The target is a response regulator receiver domain-containing protein from Alphaproteobacteria, and its sequence may cover just one domain: MGLEGVRVLLVEDESLIAMSVEDMLYDLGCTLAATAASVDEAMEKVVEGGFDFALLDINLRGREVFPVADLLAERGVPFAFASGYGAAGLPPEFRDRAVVSKPFKMNDLSVALSAALDRKA

The starting design is an 80-residue minibinder: SLEELIRQVEHAERVVERLTERFFEEVRRVLEEAIREGGGREARERAAERIRELIPLFFELVRTYLEMKFDRIIRDLENL

Modelled complex:
């Protein structure tokens, strides 16, 4: 619908989840433009560009994903968060951003993408 | 049409096949990492813990996908 052709960066360190998200994005008419499994890799992908939206796993193992969100916001790139079981609270500056619960349902992902893209980043 | 529903079932089969292949690939990678770490007790325990995490994740991803997909297929079938 309004999501056809949207290129997505996924920041997720679990490859099974990443593959599942790719399959869902395909069904929505989107593409998975890039993945990153760490904060450092994600920062590099944001600098490179080539995507329209980013989905950031709050539960990324190791370092917190919020520096990536800071960079995306600075560059005006829409994004949303993904949360696993037992969601953590967002920092105040991001509390109005969409959060998608894992395991993802396609409709929930679609709604989060649409909301993020409609938002002025 | 019934033909479109058959195509939807075939697509779902391919998605599950890909998830299954990735699951076994991940298990293999976990074991290969333990070998690279020298195969000691701590490496083996970390590998076992990781595999215990992967199993329920795999089943949850497959279950969630199939429930969503077949709920739609069944509704469409009922409305032909």
């Amino acid at each position: 619908m309004g999501l056809e052709g949207v290129r997505v960066l996924l920041v997720e360190d679990e490859s099974l989840i990443a593959m599942s998200v790719e399959d869902m994005l395909y069904d929505l008419g989107c593409t998975l433009a890039a993945t990153a499994a760490s904060v450092d890799e994600a920062m590099e992908k944001v600098v490179e560009g080539g995507f329209d939206f980013a989905l950031l796993d709050i539960n990324l193992r190791g370092r917190e994903v919020f520096p990536v969100a800071d960079l995306l916001a600075e560059r005006g790139v829409p994004f949303a968060f993904a949360s696993g079981y037992g969601a953590a609270g967002l920092p105040p500056e991001f509390r109005d951003r969409a959060v998608v619960s894992k395991p993802f349902k396609m409709n929930d992902l679609s709604v989060a993408l649409s909301a993020a893209l409609d938002r002025k980043a | 049409s019934l033909e479109e529903l058959i195509r939807q079932v075939e697509h779902a089969e391919r998605v599950v096949e890909r998830l299954t292949e990735r699951f076994f690939e991940e298990v293999r990678r976990v074991l290969e990492e333990a070998i690279r770490e020298g195969g000691g007790r701590e490496a083996r325990e970390r590998a076992a813990e990781r595999i215990r995490e992967l199993i329920p994740l795999f089943f949850e991803l497959v279950r969630t996908y199939l429930e969503m997909k077949f709920d739609r297929i069944i509704r469409d079938l009922e409305n032909l």

The site centres on a helical stretch of the target that presents nonpolar L16, I17, M19 and M24, flanked by acidic E14 at one end and D23 and D27 at the other. Target residues P103 to M106 lie alongside. The binder meets this surface with helix 1, whose contacts run from H11 to E26, and helix 2, whose contacts begin at R50. All structures and effects on binding described here are computed rather than measured.

## Round 1: L57Y

L57Y, in helix 2, scores far below the starting design. The leucine rests against target E14, L16 and I17, whereas the tyrosine variant cannot be placed reliably on the target. The aromatic ring is probably a poor fit for the space that leucine fills.

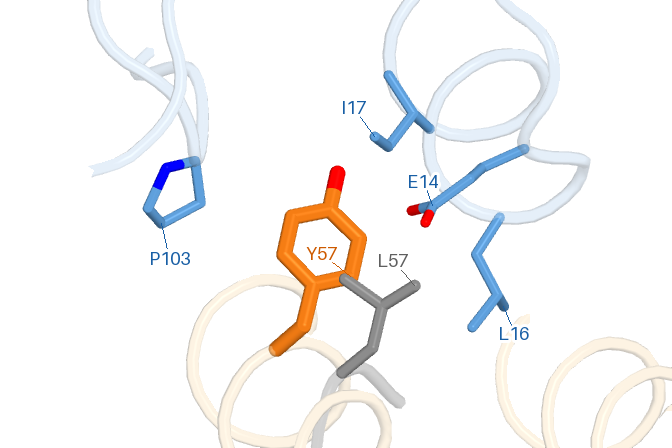
L57Y is shown with the old side chain in gray, the new one in orange, and target E14, L16, I17 and P103 in blue. These views use one predicted model apiece and draw its polar contacts as dashes; the text goes by what most predictions agree on, which may be fewer bonds.

## Round 2: L61Y

L61Y scores below the starting design. One turn further along helix 2, L61 contacts target L16 and S20, and with tyrosine no dependable binding arrangement emerges. Room for a larger side chain may be limited here.

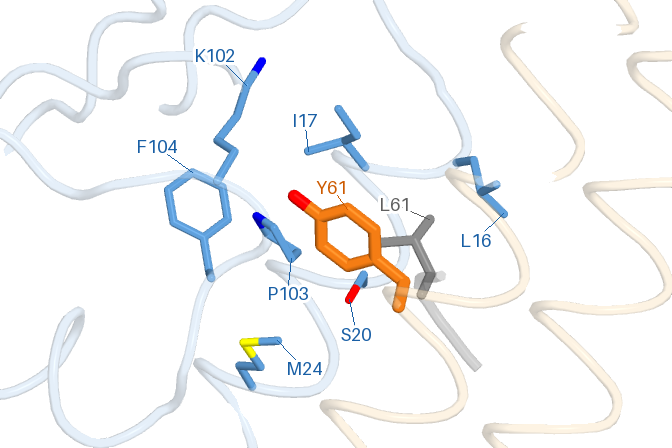
L61Y is shown among target L16, I17, S20, M24 and K102 to F104.

## Round 3: E26L

With E26L in helix 1, the design scores about the same as the start. The glutamate hydrogen-bonds to target S15 but lies near the like charge of target E14. Leucine only grazes these residues and target L16, while binder L61 gains contact with target I17. Relief of repulsion may offset the lost hydrogen bond.

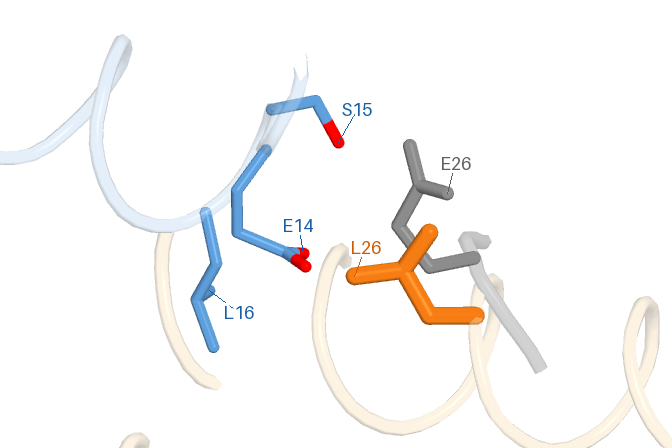
E26L is shown beside target E14, S15 and L16.

## Round 4: L54Y

L54Y, in helix 2, scores level with the starting design. Leucine merely brushes target E14 and L16, whereas tyrosine lies against both and hydrogen-bonds to E14. Nearby contacts shift as well: binder L19 trades target M19 and S20 for L16, for example, and binder F23 loses target L16. The gains and losses appear to cancel.

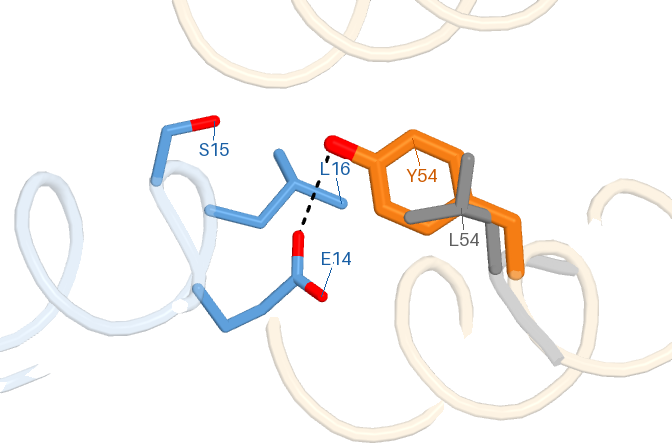
L54Y is shown with target E14, S15 and L16.

## Round 5: R22K

R22K scores much like the start. In helix 1, both arginine and lysine lie across target S15, L16 and M19. Neither forms a salt bridge with the target, which suggests that the hydrocarbon part of the side chain does the work.

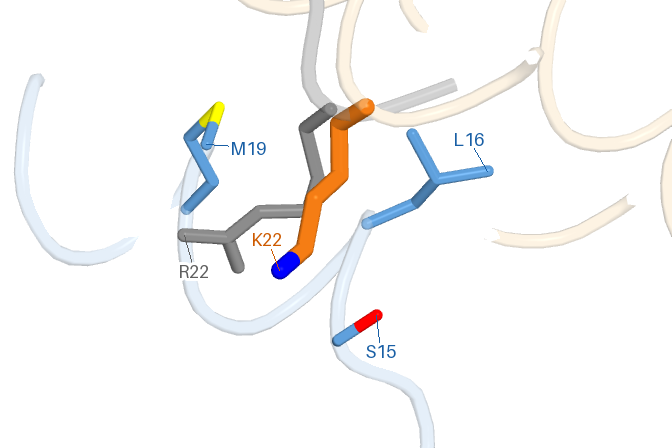
R22K is shown next to target S15, L16 and M19.

## Round 6: L54R

The L54R variant scores far below the starting design. Leucine's light contact with target E14 and L16 gives way to a complex with no reliable arrangement. Since tyrosine is tolerated, bulk alone is an unlikely cause. A charge beside nonpolar target L16 may be costly, even with an acid nearby.

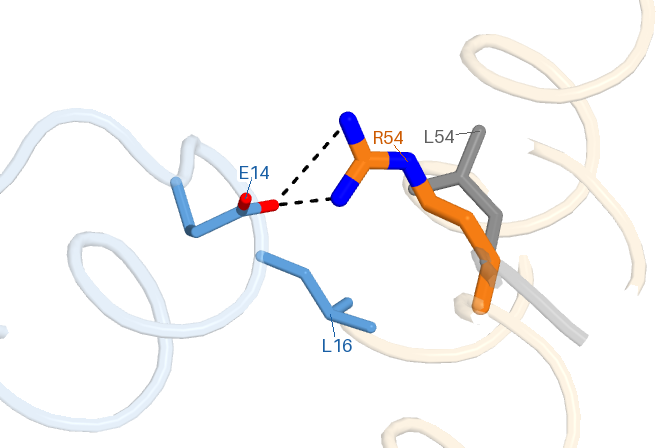
L54R is shown with target E14 and L16.

## Round 7: L57S

L57S scores far below the start. The variant has no trustworthy placement, and a small, polar serine presumably cannot cover target E14, L16 and I17 as leucine does. Together with L57Y, this suggests that both size and nonpolar character matter.

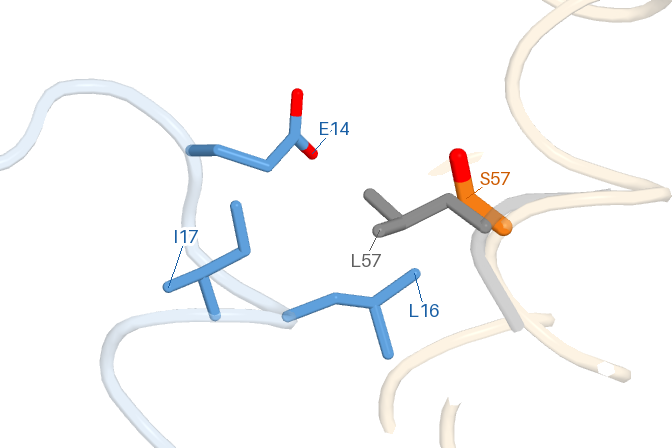
L57S is laid onto the earlier design's pose, beside target E14, L16 and I17.

## Round 8: R22I

R22I scores above the starting design and is carried forward. Isoleucine meets the same target residues as arginine: S15, L16 and M19. Because lysine makes no difference, the likely advantage is an uncharged, branched side chain on a largely nonpolar patch.

Changes elsewhere may also contribute. Binder H11 gains a hydrogen bond to target D23 and binder L61 reaches target I17, while binder R18 loses its salt bridge to target D23 and binder L19 leaves target S20.

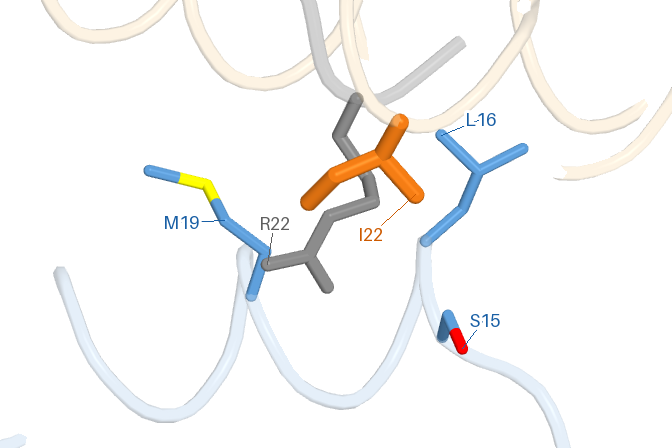
R22I is shown against target S15, L16 and M19.

## Round 9: M68L

M68L scores about the same as the best design so far, which now carries R22I. The methionine, in helix 2, touches target M106, while leucine makes no lasting contact with the target. The contact between the methionines therefore seems to add little.

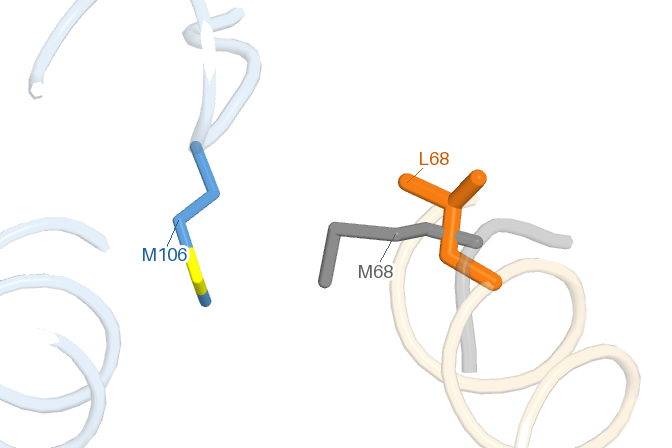
M68L is shown near target M106.

## Round 10: E60R

The charge reversal E60R scores on a par with the best design so far. Either side chain leans from helix 2 onto P103 in a target loop. Proline is uncharged, which may explain why the sign of the charge matters little.

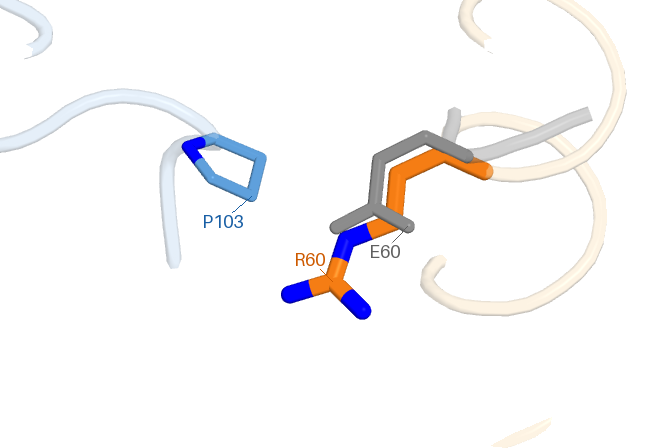
E60R is shown beside target P103.

## Round 11: L57R

L57R scores far below the best design so far. Leucine's contacts with target E14, L16 and I17 are replaced by no dependable complex. Arginine could in principle pair with target E14, but its long, charged side chain is probably ill suited to the adjoining nonpolar residues.

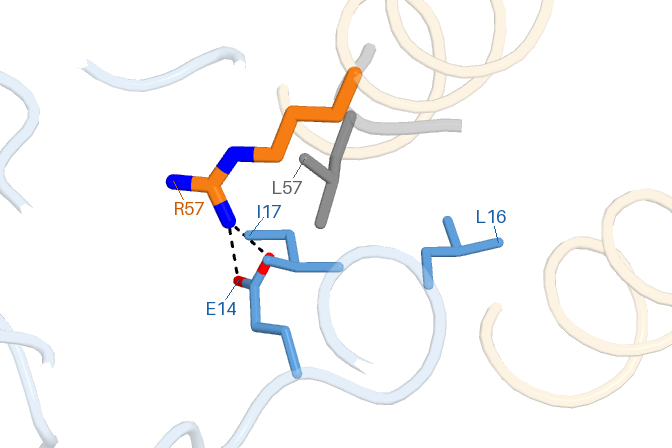
L57R is shown with target E14, L16 and I17.

## Round 12: M68E

M68E scores above the best design so far and is kept alongside R22I. Where methionine simply rests against target M106, glutamate forms a hydrogen bond to that residue's backbone. A carboxylate is a good acceptor for an exposed backbone NH, which plausibly explains why glutamate helps where leucine does not.

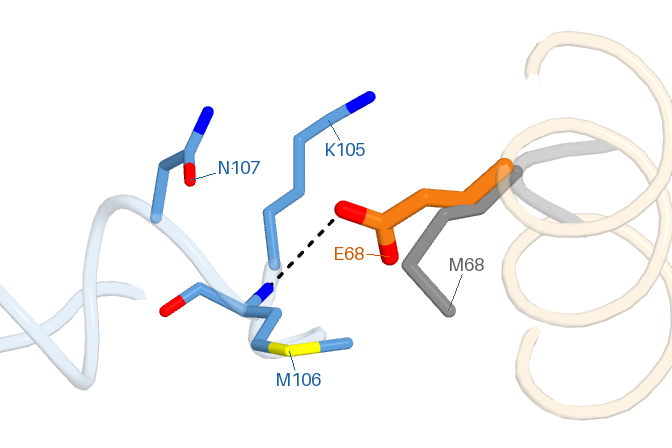
M68E is shown by target K105, M106 and N107.

## Round 13: F58L

With F58L in helix 2, the variant scores level with the best design so far. Leucine preserves phenylalanine's contact with target L16. Binder F23 loses that same partner, while binder E68 settles against target K105 and M106. An aromatic ring appears dispensable at position 58.

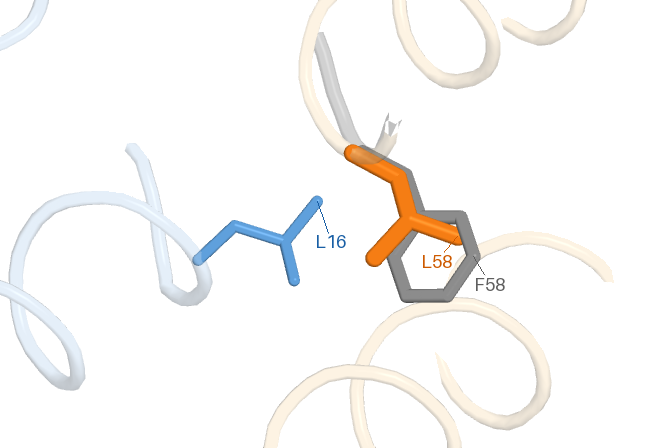
F58L is shown next to target L16.

## Round 14: Y65R

Y65R scores far above the best design so far and joins R22I/M68E. The tyrosine, in helix 2, only skims target D23. Arginine extends along target S20 and M24 and forms salt bridges with target D23 and D27. It seems to suit both parts of this surface, with its hydrocarbon stem against the uncharged residues and its positive tip at the acids. Close contacts also form between binder H11 and target Y26, binder L61 and target S20, and binder E68 and target M106.

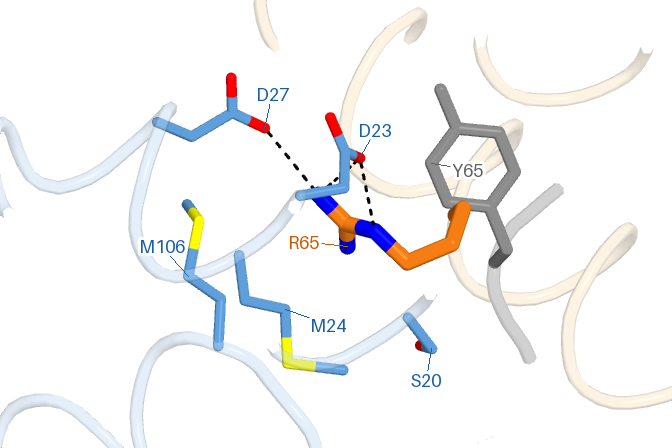
Y65R is shown among target S20, D23, M24, D27 and M106.

## Round 15: R72M

R72M scores about the same as the best design so far. This helix 2 position exchanges a salt bridge to target D27 for close contact with target D27 and M106. The new contacts may compensate, or the bridge may matter little when binder R65 already pairs with the same acid.

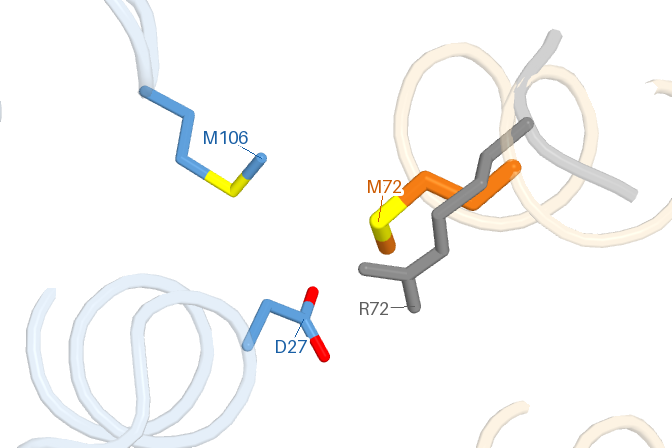
R72M is shown with target D27 and M106.

## Round 16: V9L

V9L scores neither clearly above nor below the best design so far. Neither valine nor leucine holds a contact with the target from this helix 1 position, consistent with a conservative mutation outside the interface.

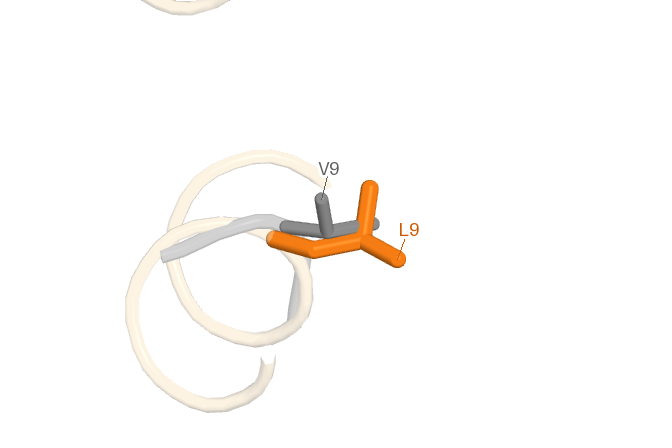
V9L is shown with no target residue close enough to be drawn.

## Round 17: L57E

L57E scores below the best design so far. Glutamate keeps leucine's contact with target I17, but loses target L16 and brings a negative charge near target E14. Binder E60 also parts from target P103, and binder L61 from target S20. Repulsion and reduced nonpolar contact probably both contribute. The drop is smaller than for the other mutations of L57, but the parent design differs, so glutamate is not necessarily better tolerated.

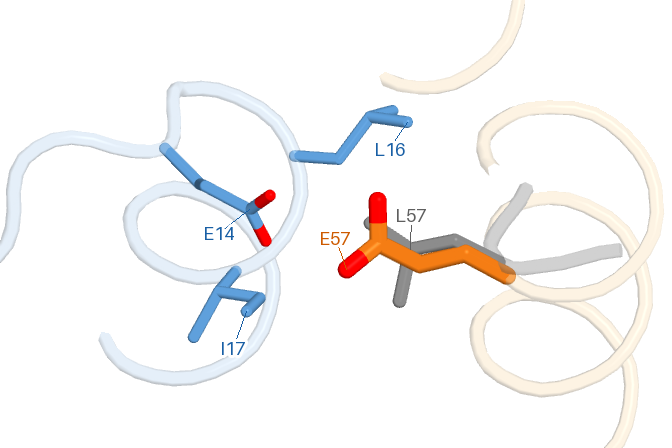
L57E is shown beside target E14, L16 and I17.

## Round 18: T64V

The T64V variant scores much like the best design so far. From helix 2, threonine just reaches target F104, and the similarly sized valine makes only glancing contact with target M24, F104 and K105. Swapping a hydroxyl for a methyl group apparently matters little in so loose a fit.

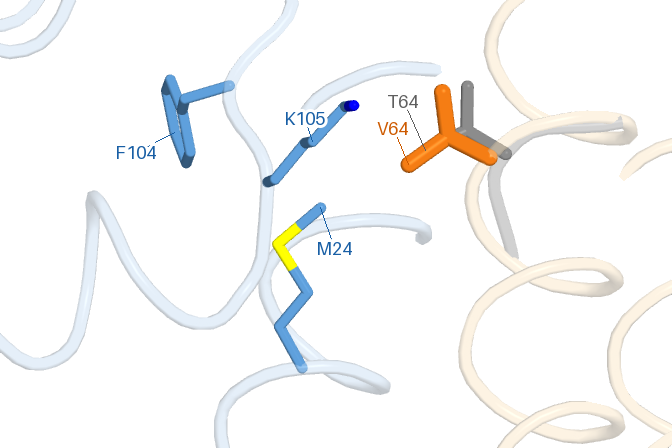
T64V is shown near target M24, F104 and K105.

## Round 19: L61V

L61V scores level with the best design so far. Leucine contacts target L16, I17 and S20, of which the shorter valine retains only S20. Set beside L61Y, tested in the starting design, this suggests that the position tolerates a smaller side chain more readily than a larger one.

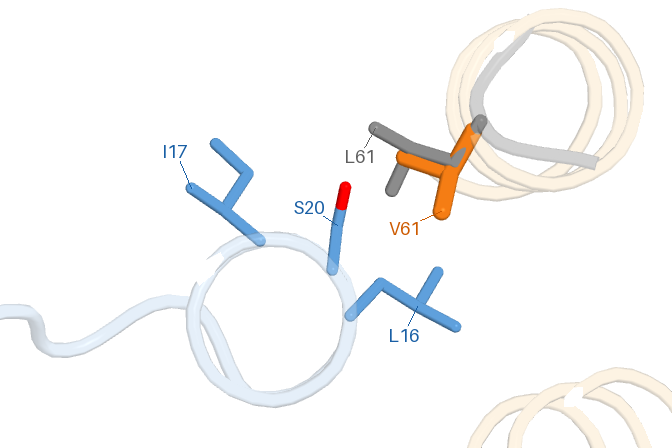
L61V is shown with target L16, I17 and S20.

## The resulting design and its interface

The best design overall carries R22I/Y65R/M68E and scores far above the start, with a confidently predicted interface. Its sequence is: SLEELIRQVEHAERVVERLTEIFFEEVRRVLEEAIREGGGREARERAAERIRELIPLFFELVRTRLEEKFDRIIRDLENL

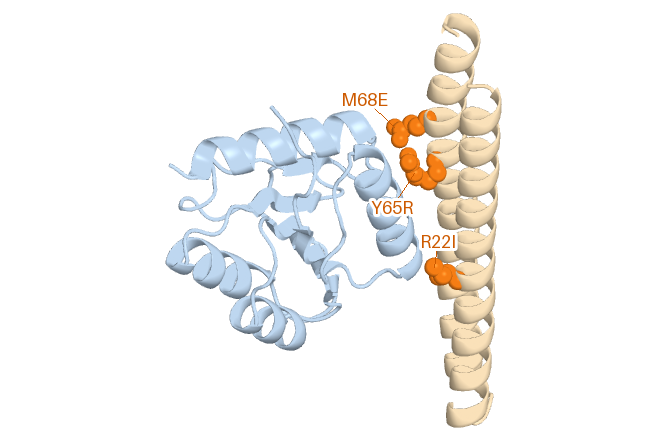
The final complex is shown with the target in pale blue, the binder in pale orange, and the R22I/Y65R/M68E side chains as orange spheres.

The predictions favor a binder that covers target L16, I17 and M19 with nonpolar side chains. Binder V15, L19, I22 and F23 supply these from helix 1, and L57, F58 and L61 from helix 2. Leucine is preferred at position 57 over every alternative tried, and isoleucine at position 22 over a long, basic side chain. Position 58 also accepts leucine, and position 61 valine.

Beside this patch, the predictions favor polar groups with specific partners: arginine at binder position 65 for target D23 and D27, and glutamate at position 68 for the backbone of target M106. In the final model, binder K69 and R72 add salt bridges to the same acidic region, binder H11 meets target D23 and Y26, and binder R50 pairs with target E14. Of these supporting residues only R72 is tested, and it is replaceable by methionine.

The choices to avoid are tyrosine, serine or a charged residue at binder position 57, tyrosine at 61 and arginine at 54. Predicted binding is best when nonpolar side chains of fitting size surround target L16 and I17, and positive charge is directed toward target D23 and D27.